The target is a bacterial MarR-family transcriptional regulator, a family of DNA-binding proteins that control gene expression. The binder is a 94-residue minibinder built from three helices. All structures and outcomes below come from computational prediction rather than measurement, and real binding may differ.

Target sequence: MSIMKTKTSHSSRGPLLDKQLCFALHSTSLAMSKVYRKLLGPLGLTYSQYLVMMVLWEQDGLILSDIGRRLFLDSATLTPLLKRMEGAGLLLRQRDPSDERQVIVSLTPRGRALQEQAQSVPQGIARAAACSSEEVELLKAHLERLREALAVAEAN

Starting design: EEDEEFFEFFKFYEIYEDLAEEFEILADKFQEDKGEFYLKNFKELIEDFEEFLEKFKKISKKYGDNKYFKELLAEMEEFLKEMKEVYKKYLKEQ

Predicted starting complex, target first:
Amino acid sequence: MSIMKTKTSHSSRGPLLDKQLCFALHSTSLAMSKVYRKLLGPLGLTYSQYLVMMVLWEQDGLILSDIGRRLFLDSATLTPLLKRMEGAGLLLRQRDPSDERQVIVSLTPRGRALQEQAQSVPQGIARAAACSSEEVELLKAHLERLREALAVAEAN
Amino acid sequence: EEDEEFFEFFKFYEIYEDLAEEFEILADKFQEDKGEFYLKNFKELIEDFEEFLEKFKKISKKYGDNKYFKELLAEMEEFLKEMKEVYKKYLKEQ
């Protein structure tokens, strides 16, 4: 399923691809996804499912829009993902009794139990990145600042 | 503009890869445990993929001179066909 590597625009027809921040971010994301796939296979989770699980492991019983805000995902992407996760027995979706337009998402016992098995995933990523804890924190901080700056620009 | 087109392509590609990975996980689990639970999940994933594919068809028309959109669309259509064939096979194994 690595079709993307052959489907990207050819860099010789415009701005140099290797000099583009957007390509560096994209190609890094693809590389990380491949590492996550190996680590998450034993848990039976895709990367997107793992992100949702991490949010819920931190705070269960969140409304759908709050999960979307945490993950930077719109409802059009998140709703079908959550529905399939419910079908897989990881979580439940229920209407908020106080506001029928809101959907409350909570973990099943199976979804909660996966948290222990997932404890090794961060260590595996750190090992694959071959970076010290300090280097990871610096990189993370720079990426978060960039994301915040881009969000402000989009809003304007 | 070209930047918008570029980001939109990759957004769909990443979602496609995630859906494809989910299908592979379900297929592996079905081989280990041939439960009706997994058949329901297969059907649901195929339906969601069909809806996703319809959204991508609209975007592909918008950027109709971009051969990468056309090539990805063809790949998605072939993958959907494979998903349906595997699902039909699993139904017969019940």

In the starting model, helix 1 of the binder supplies most of the interface. Its Phe6 and Phe7 pack on the target's Cys22, Phe10 on His26, and Ile15 on Thr77. Tyr13 packs on the target's Ile3 and Leu30 and hydrogen-bonds to the backbone of Met1. Charged and polar contacts run along the same helix: Lys11 pairs with the target's Asp74, Glu17 and Glu21 with Arg37, and Glu22 with Arg84, while Asp18 hydrogen-bonds to Thr46 and Ser48. Further along, Ile25 packs on the target's Gly44 and Leu45. Helix 2 adds Phe37 against Gly87 and Ala88, Glu44 against Lys83, and Leu45 and Asp48 against Arg84. Helix 3 contributes mainly Tyr68 and Phe79, which rest on the target's N-terminal segment. Each substitution below is made on the working design, meaning the best design so far.

### Design 1: position 41

This design places phenylalanine in place of Asn41. In helix 2 of the binder, Asn41 makes only light contact with the target's Gly87 and Ala88.

The outcome of this substitution is predicted to be a loss of binding to the target, and the starting design remains the working design. The model does not settle on a position for Phe41. A plausible reason is that the large, rigid ring is hard to accommodate beside these two small residues.

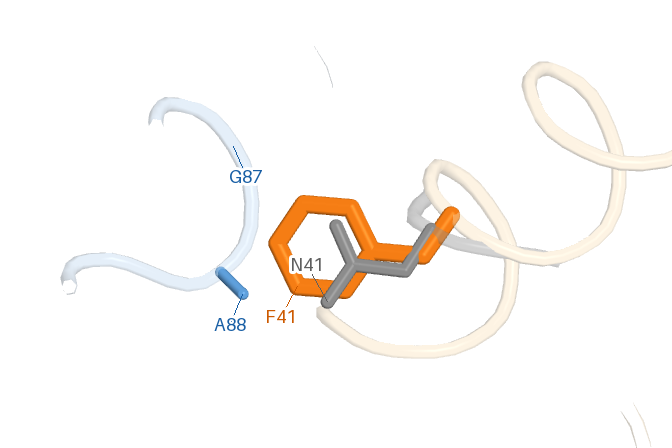
Phenylalanine (orange) in place of the binder's Asn41 (gray), with the target's Gly87 and Ala88 in blue. In every panel, a dashed line is a polar contact in that particular model; the text follows the consensus of the predictions, so the two can differ.

### Design 2: positions 18 and 44

Two substitutions are made together: arginine in place of Asp18 and aspartate in place of Glu44. Asp18 hydrogen-bonds to the target's Thr46 and Ser48, and Glu44 packs on Lys83.

Against the working design, the pair likely loses on binding by a large margin, and neither change is kept. Neither new side chain has a reliably modelled position. Arginine replaces a short acid with a long, positively charged chain, which probably sacrifices the hydrogen bonds at Thr46 and Ser48. The shorter acid at position 44 may also contribute, and the two effects cannot be separated.

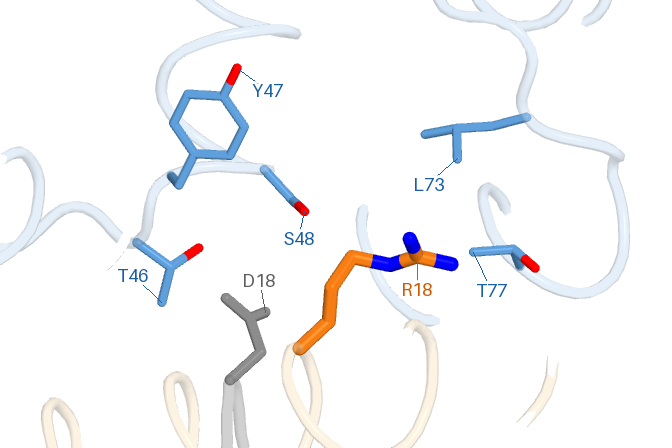
Arginine in place of the binder's Asp18, near the target's Thr46, Tyr47, Ser48, Leu73 and Thr77.

### Design 3: positions 19 and 24

Alanine takes the place of Leu19, and arginine the place of Glu24. Both old residues are on helix 1 and have only slight contacts, Leu19 with the target's Arg84 and Glu24 with Met1.

Relative to the working design, this pair is predicted to make the binder an equivalent binder of the target, and it is not carried forward. Ala19 has no lasting contact, and Arg24 sits near the target's Arg37, a pairing of like charges. On helix 3, Tyr68 and Phe79 lose their packing on Ser9 and Met1. The small net effect suggests that these peripheral contacts contribute little.

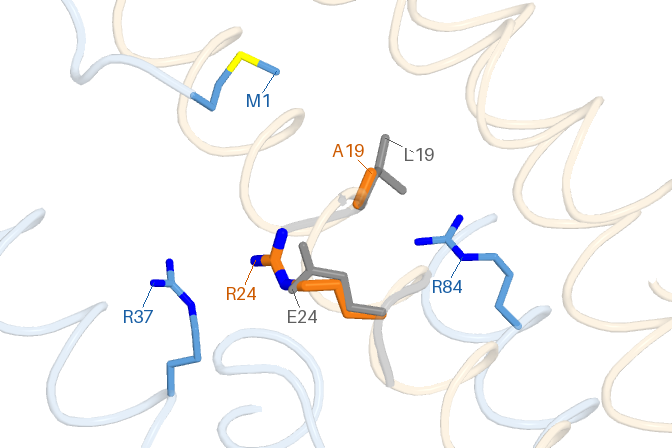
Alanine in place of Leu19 and arginine in place of Glu24 on the binder, with the target's Met1, Arg37 and Arg84.

### Design 4: position 13

Histidine is introduced in place of Tyr13, the helix 1 residue that packs on the target's Ile3 and Leu30 and hydrogen-bonds to the backbone of Met1.

The outcome of this substitution is predicted to be a gain in binding to the target, so His13 enters the working design. The binder shifts its pose. His13 now packs on the target's His26 and Leu30 and hydrogen-bonds to His26, while Phe10 gains packing on Cys22. Contacts from Tyr68 to Ser9 and from Phe79 to Met1 disappear. The likely advantage is a smaller aromatic ring that can both pack and hydrogen-bond at His26.

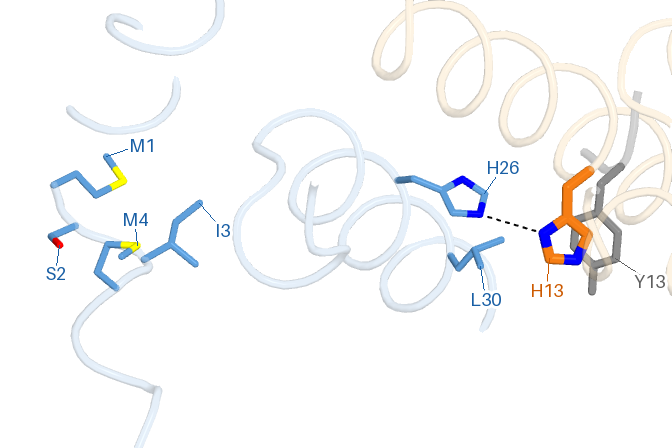
Histidine in place of the binder's Tyr13, with the target's Met1, Ser2, Ile3, Met4, His26 and Leu30.

### Design 5: positions 14 and 44

Lysine in place of Glu14 is combined with isoleucine in place of Glu44. In the shifted pose, Glu14 hydrogen-bonds to the target's His26 and Ser29. Glu44 packs on Lys83 and Arg84 and forms a salt bridge with Lys83.

Against the working design, the pair likely loses on binding, and both glutamates stay. Lys14 hydrogen-bonds to the target's Ser33 instead, and Ile44 only grazes Arg84. His13 also loses its packing on Leu30, and Asp18 its hydrogen bond to Thr46. Loss of the negative charge facing Lys83 is a reasonable part of the explanation, though the share due to Lys14 is unknown.

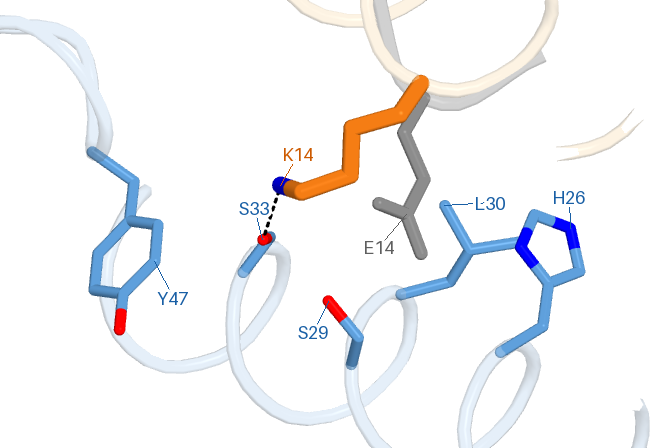
Lysine in place of the binder's Glu14, with the target's His26, Ser29, Leu30, Ser33 and Tyr47.

### Design 6: positions 44 and 45

Asparagine replaces Glu44 and phenylalanine replaces its neighbor Leu45. Glu44 has the contacts just described with the target's Lys83 and Arg84, and Leu45 packs on Arg84.

Relative to the working design, the two substitutions are predicted to make the binder a poorer binder of the target, and they are dropped. Phe45 still packs on Arg84, but Asn44 holds no lasting contact, and His13 again loses Leu30. Asparagine is polar but uncharged, so it cannot replace the salt bridge to Lys83. This probably matters, although Phe45 may also play a part.

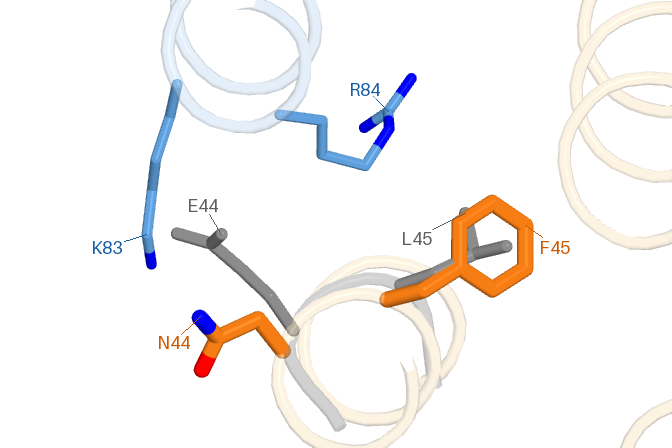
Asparagine in place of Glu44 and phenylalanine in place of Leu45 on the binder, with the target's Lys83 and Arg84.

### Design 7: positions 22 and 68

Arginine in place of Glu22 is paired with leucine in place of Tyr68. Glu22, on helix 1, packs on the target's Thr46 and Arg84 and forms a salt bridge with Arg84. Tyr68, on helix 3, has no lasting contact in the working design.

The outcome of this pair is predicted to be a large loss of binding to the target, and the working design is unchanged. Neither new residue is placed reliably. Putting a positive charge where an acid faces the target's Arg84 would exchange attraction for repulsion, which is the likelier source of the loss, but the pair is not tested separately.

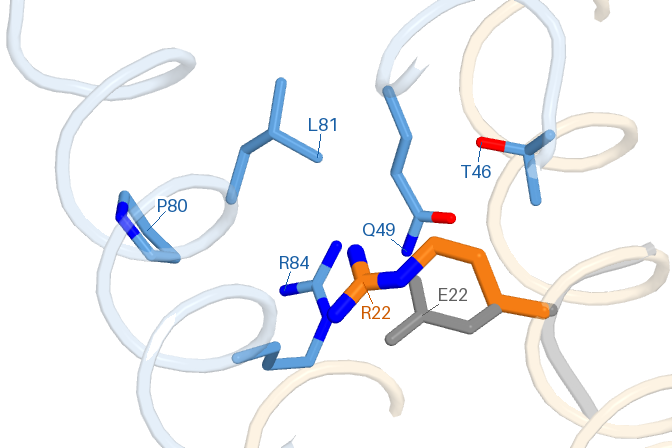
Arginine in place of the binder's Glu22, laid onto the earlier design's pose, near the target's Thr46, Gln49, Pro80, Leu81 and Arg84.

### Design 8: positions 2 and 68

Lysine stands in place of Glu2 and phenylalanine in place of Tyr68. Glu2, near the start of helix 1, lightly touches the target's Pro15, and Tyr68 has no lasting contact.

Against the working design, the pair likely ties on binding, and it is not kept. Neither Lys2 nor Phe68 gains a lasting contact, which fits two positions at the margin of the interface.

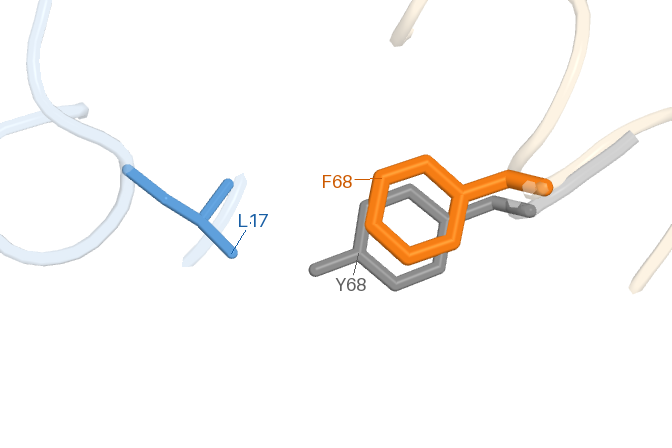
Phenylalanine in place of the binder's Tyr68, with the target's Leu17.

### Design 9: positions 2 and 10

Valine in place of Glu2 accompanies leucine in place of Phe10. Glu2 again only brushes Pro15, whereas Phe10 packs on the target's Cys22, Phe23 and His26.

Relative to the working design, these substitutions are predicted to make the binder a poorer binder of the target, and Phe10 is retained. Leu10 keeps only the packing on His26, Val2 has no lasting contact, and His13 loses its hydrogen bond to His26. The smaller, non-aromatic side chain at position 10 probably fills this site less well, though Val2 is not excluded as a contributor.

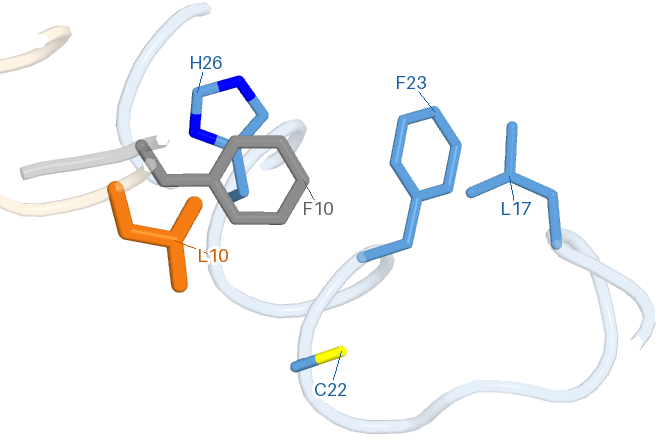
Leucine in place of the binder's Phe10, with the target's Leu17, Cys22, Phe23 and His26.

### Design 10: position 11

Tyrosine is placed in place of Lys11, a helix 1 residue that lies close to the target's Asp74 but touches it only lightly in the working design.

The outcome of this substitution is predicted to be no real change in binding to the target, and Lys11 stays. Tyr11 hydrogen-bonds to the target's Thr77. Meanwhile His13 loses its hydrogen bond to His26, and Ile25 its packing on Thr46. The new contact may simply be offset by those losses.

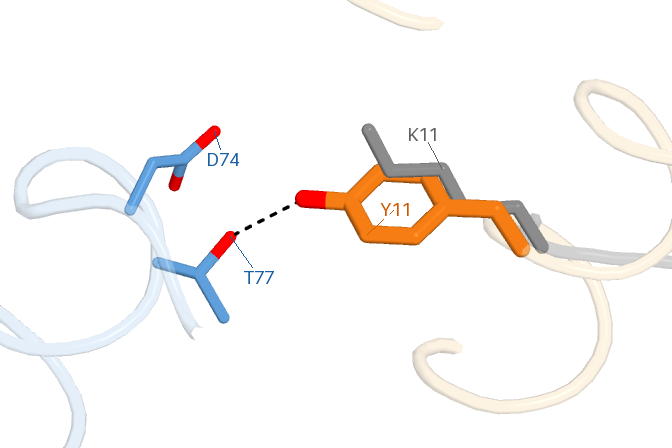
Tyrosine in place of the binder's Lys11, with the target's Asp74 and Thr77.

### Design 11: positions 21 and 55

Asparagine in place of Glu21 is made together with arginine in place of Lys55. Glu21 packs on the target's Arg37 and Thr46, and Lys55, on helix 2, has no lasting contact.

Against the working design, the pair likely wins on binding, and both substitutions are carried forward. Asn21 keeps the packing on Arg37 and Thr46, Arg55 lightly touches the target's Ala76, and Asp18 gains packing on Ser48. These modest changes do not clearly explain the gain, nor do they show which substitution is responsible.

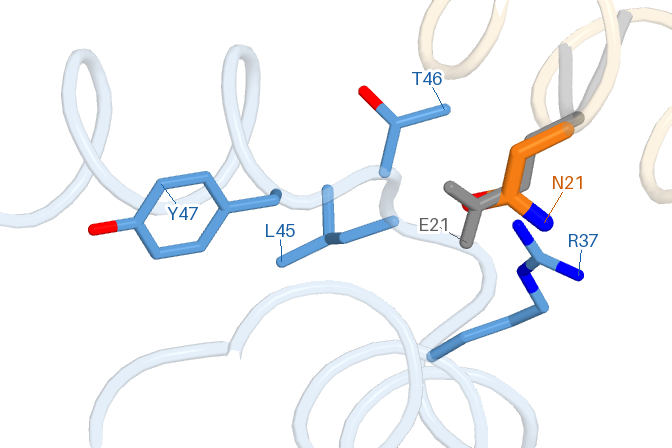
Asparagine in place of the binder's Glu21, with the target's Arg37, Leu45, Thr46 and Tyr47.

### Design 12: position 15

Serine is substituted in place of Ile15, whose side chain packs on the target's Thr77 from helix 1.

Relative to the working design, serine is predicted to make the binder a poorer binder of the target, and Ile15 is kept. Ser15 has no lasting contact. It is smaller and more polar than isoleucine, so the packing on Thr77 is probably lost for lack of hydrophobic bulk.

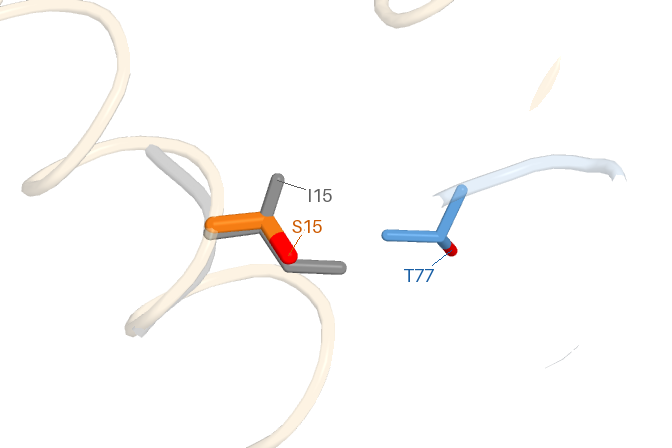
Serine in place of the binder's Ile15, with the target's Thr77.

### Design 13: position 82

Phenylalanine is tried in place of Glu82, a helix 3 residue without lasting contact with the target.

The outcome of this substitution is predicted to be no real change in binding to the target, and Glu82 remains. Phe82 also reaches nothing on the target. A salt bridge between Glu44 and the target's Lys83 appears elsewhere, without a visible benefit.

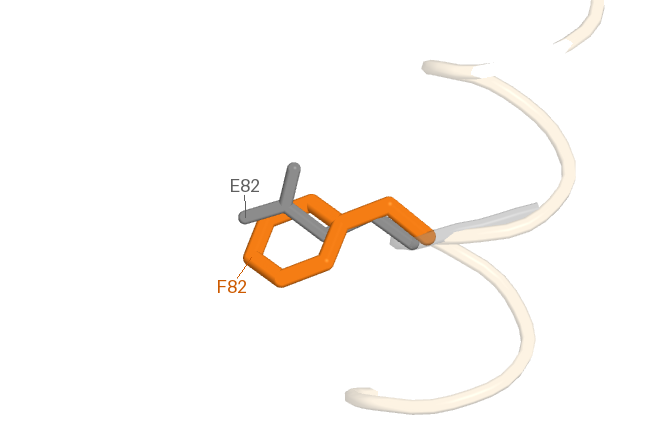
Phenylalanine in place of the binder's Glu82, with no target residue close enough to be drawn.

### Design 14: position 13

Alanine now takes the place of His13, which packs on the target's His26 and hydrogen-bonds to it.

Against the working design, alanine likely loses on binding, and His13 stays. Ala13 has no lasting contact. With neither a ring nor a polar group, it can supply neither interaction with His26, which is the probable reason for the loss.

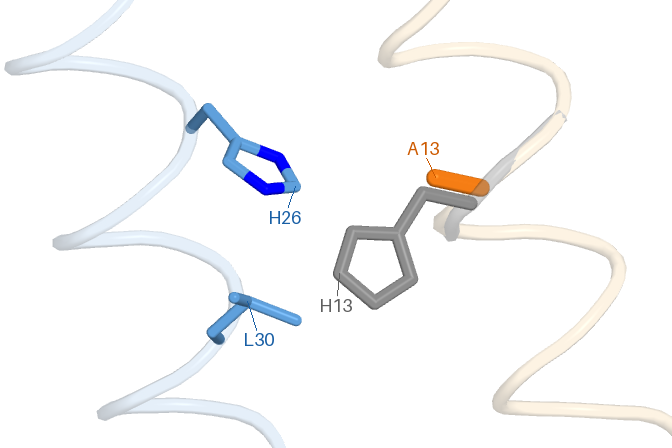
Alanine in place of the binder's His13, with the target's His26 and Leu30.

### Design 15: position 25

Leucine is placed in place of Ile25, which packs on the target's Gly44, Leu45 and Thr46 from helix 1.

Relative to the working design, leucine is predicted to make the binder an equivalent binder of the target, and Ile25 is retained. Leu25 still packs on Leu45 and Thr46 but not on Gly44. Glu44 gains its salt bridge with Lys83, while Phe6 loses packing on Leu17. The two side chains are similar in size and hydrophobicity, which likely accounts for the small effect.

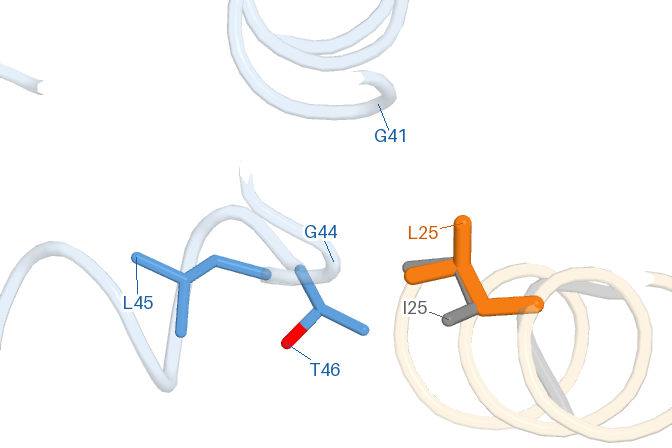
Leucine in place of the binder's Ile25, with the target's Gly41, Gly44, Leu45 and Thr46.

### Design 16: position 21

Methionine is introduced in place of Asn21, which packs on the target's Arg37 and Thr46.

The outcome of this substitution is predicted to be no real change in binding to the target, and Asn21 stays. Met21 packs on the same two residues. Asp18 gains a hydrogen bond to the backbone of Tyr47 and Glu24 a salt bridge with Arg37, while Phe6 loses Leu17 and Ile25 loses Thr46. Preserved packing at position 21 may explain why the exchange matters little.

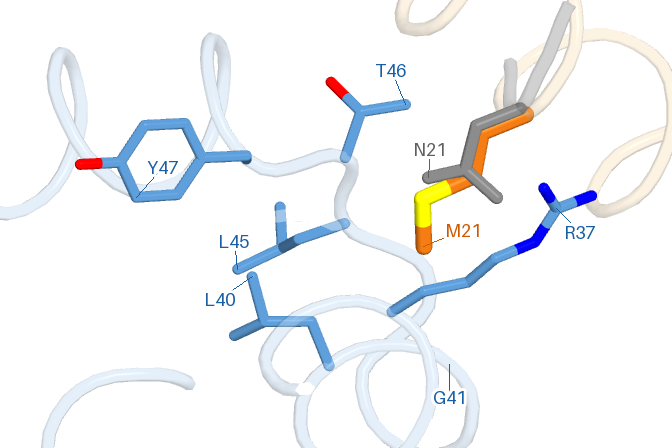
Methionine in place of the binder's Asn21, with the target's Arg37, Leu40, Gly41, Leu45, Thr46 and Tyr47.

### Design 17: position 41

Glutamine is placed in place of Asn41, which still makes only light contact with the target's Gly87 and Ala88.

Against the working design, glutamine likely wins on binding, and it is carried forward. Gln41 packs on both Gly87 and Ala88. It is one carbon longer than asparagine yet slimmer than phenylalanine, which may let it reach this surface without crowding it.

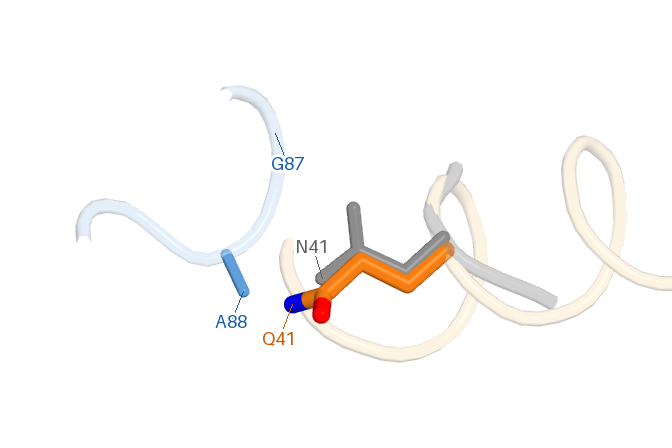
Glutamine in place of the binder's Asn41, with the target's Gly87 and Ala88.

### Final design

The last working design is the overall best, and it is predicted to bind far better than the starting design. It carries His13, Asn21, Gln41 and Arg55, and its interface is modelled with confidence.

Final design: EEDEEFFEFFKFHEIYEDLANEFEILADKFQEDKGEFYLKQFKELIEDFEEFLERFKKISKKYGDNKYFKELLAEMEEFLKEMKEVYKKYLKEQ

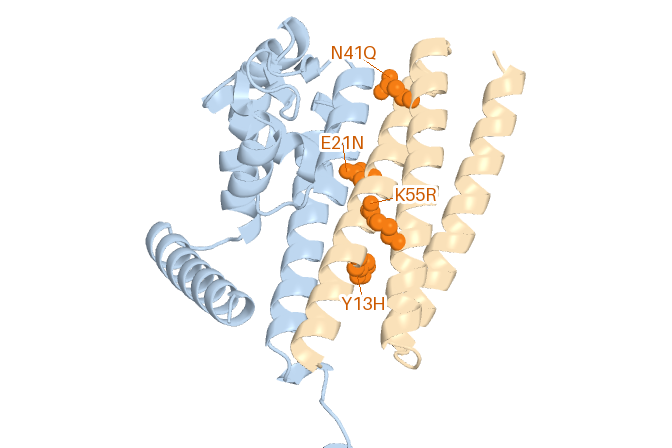
The whole final complex, with the target in pale blue, the binder in pale orange, and the side chains that differ from the starting design as orange spheres.

### What this target wants from a binder

The predictions favor a helix 1 that combines hydrophobic packing with well-placed polar groups. Position 13 is the clearest case: histidine, which packs on and hydrogen-bonds to the target's His26, is favored over both tyrosine and alanine. Position 15 needs hydrophobic bulk against Thr77, and serine is too small and polar. Position 25 accepts isoleucine or leucine. An aromatic residue at position 10 appears useful near Cys22 and His26, although leucine is tested there only alongside a second change.

Acids suit the basic patch formed by the target's Lys83 and Arg84. Retaining glutamate at positions 22 and 44 is the prudent choice, as is keeping Asp18 near Thr46 and Ser48. Every replacement at these three positions accompanies a predicted loss, but always as part of a pair, so their individual weights remain uncertain. Reversing the charge at 18 or 22 is the change most worth avoiding, since both designs that do so are predicted to lose heavily.

Beside Gly87 and Ala88, position 41 favors a slim side chain with some reach: glutamine over asparagine, and not phenylalanine. Position 21 tolerates asparagine or methionine, both of which pack on Arg37 and Thr46. The gain that arrives with Asn21 is shared with Arg55 and cannot be assigned to either. Position 11 accepts lysine or tyrosine, and changes at positions 2, 19, 24, 68 and 82 offer no demonstrated advantage.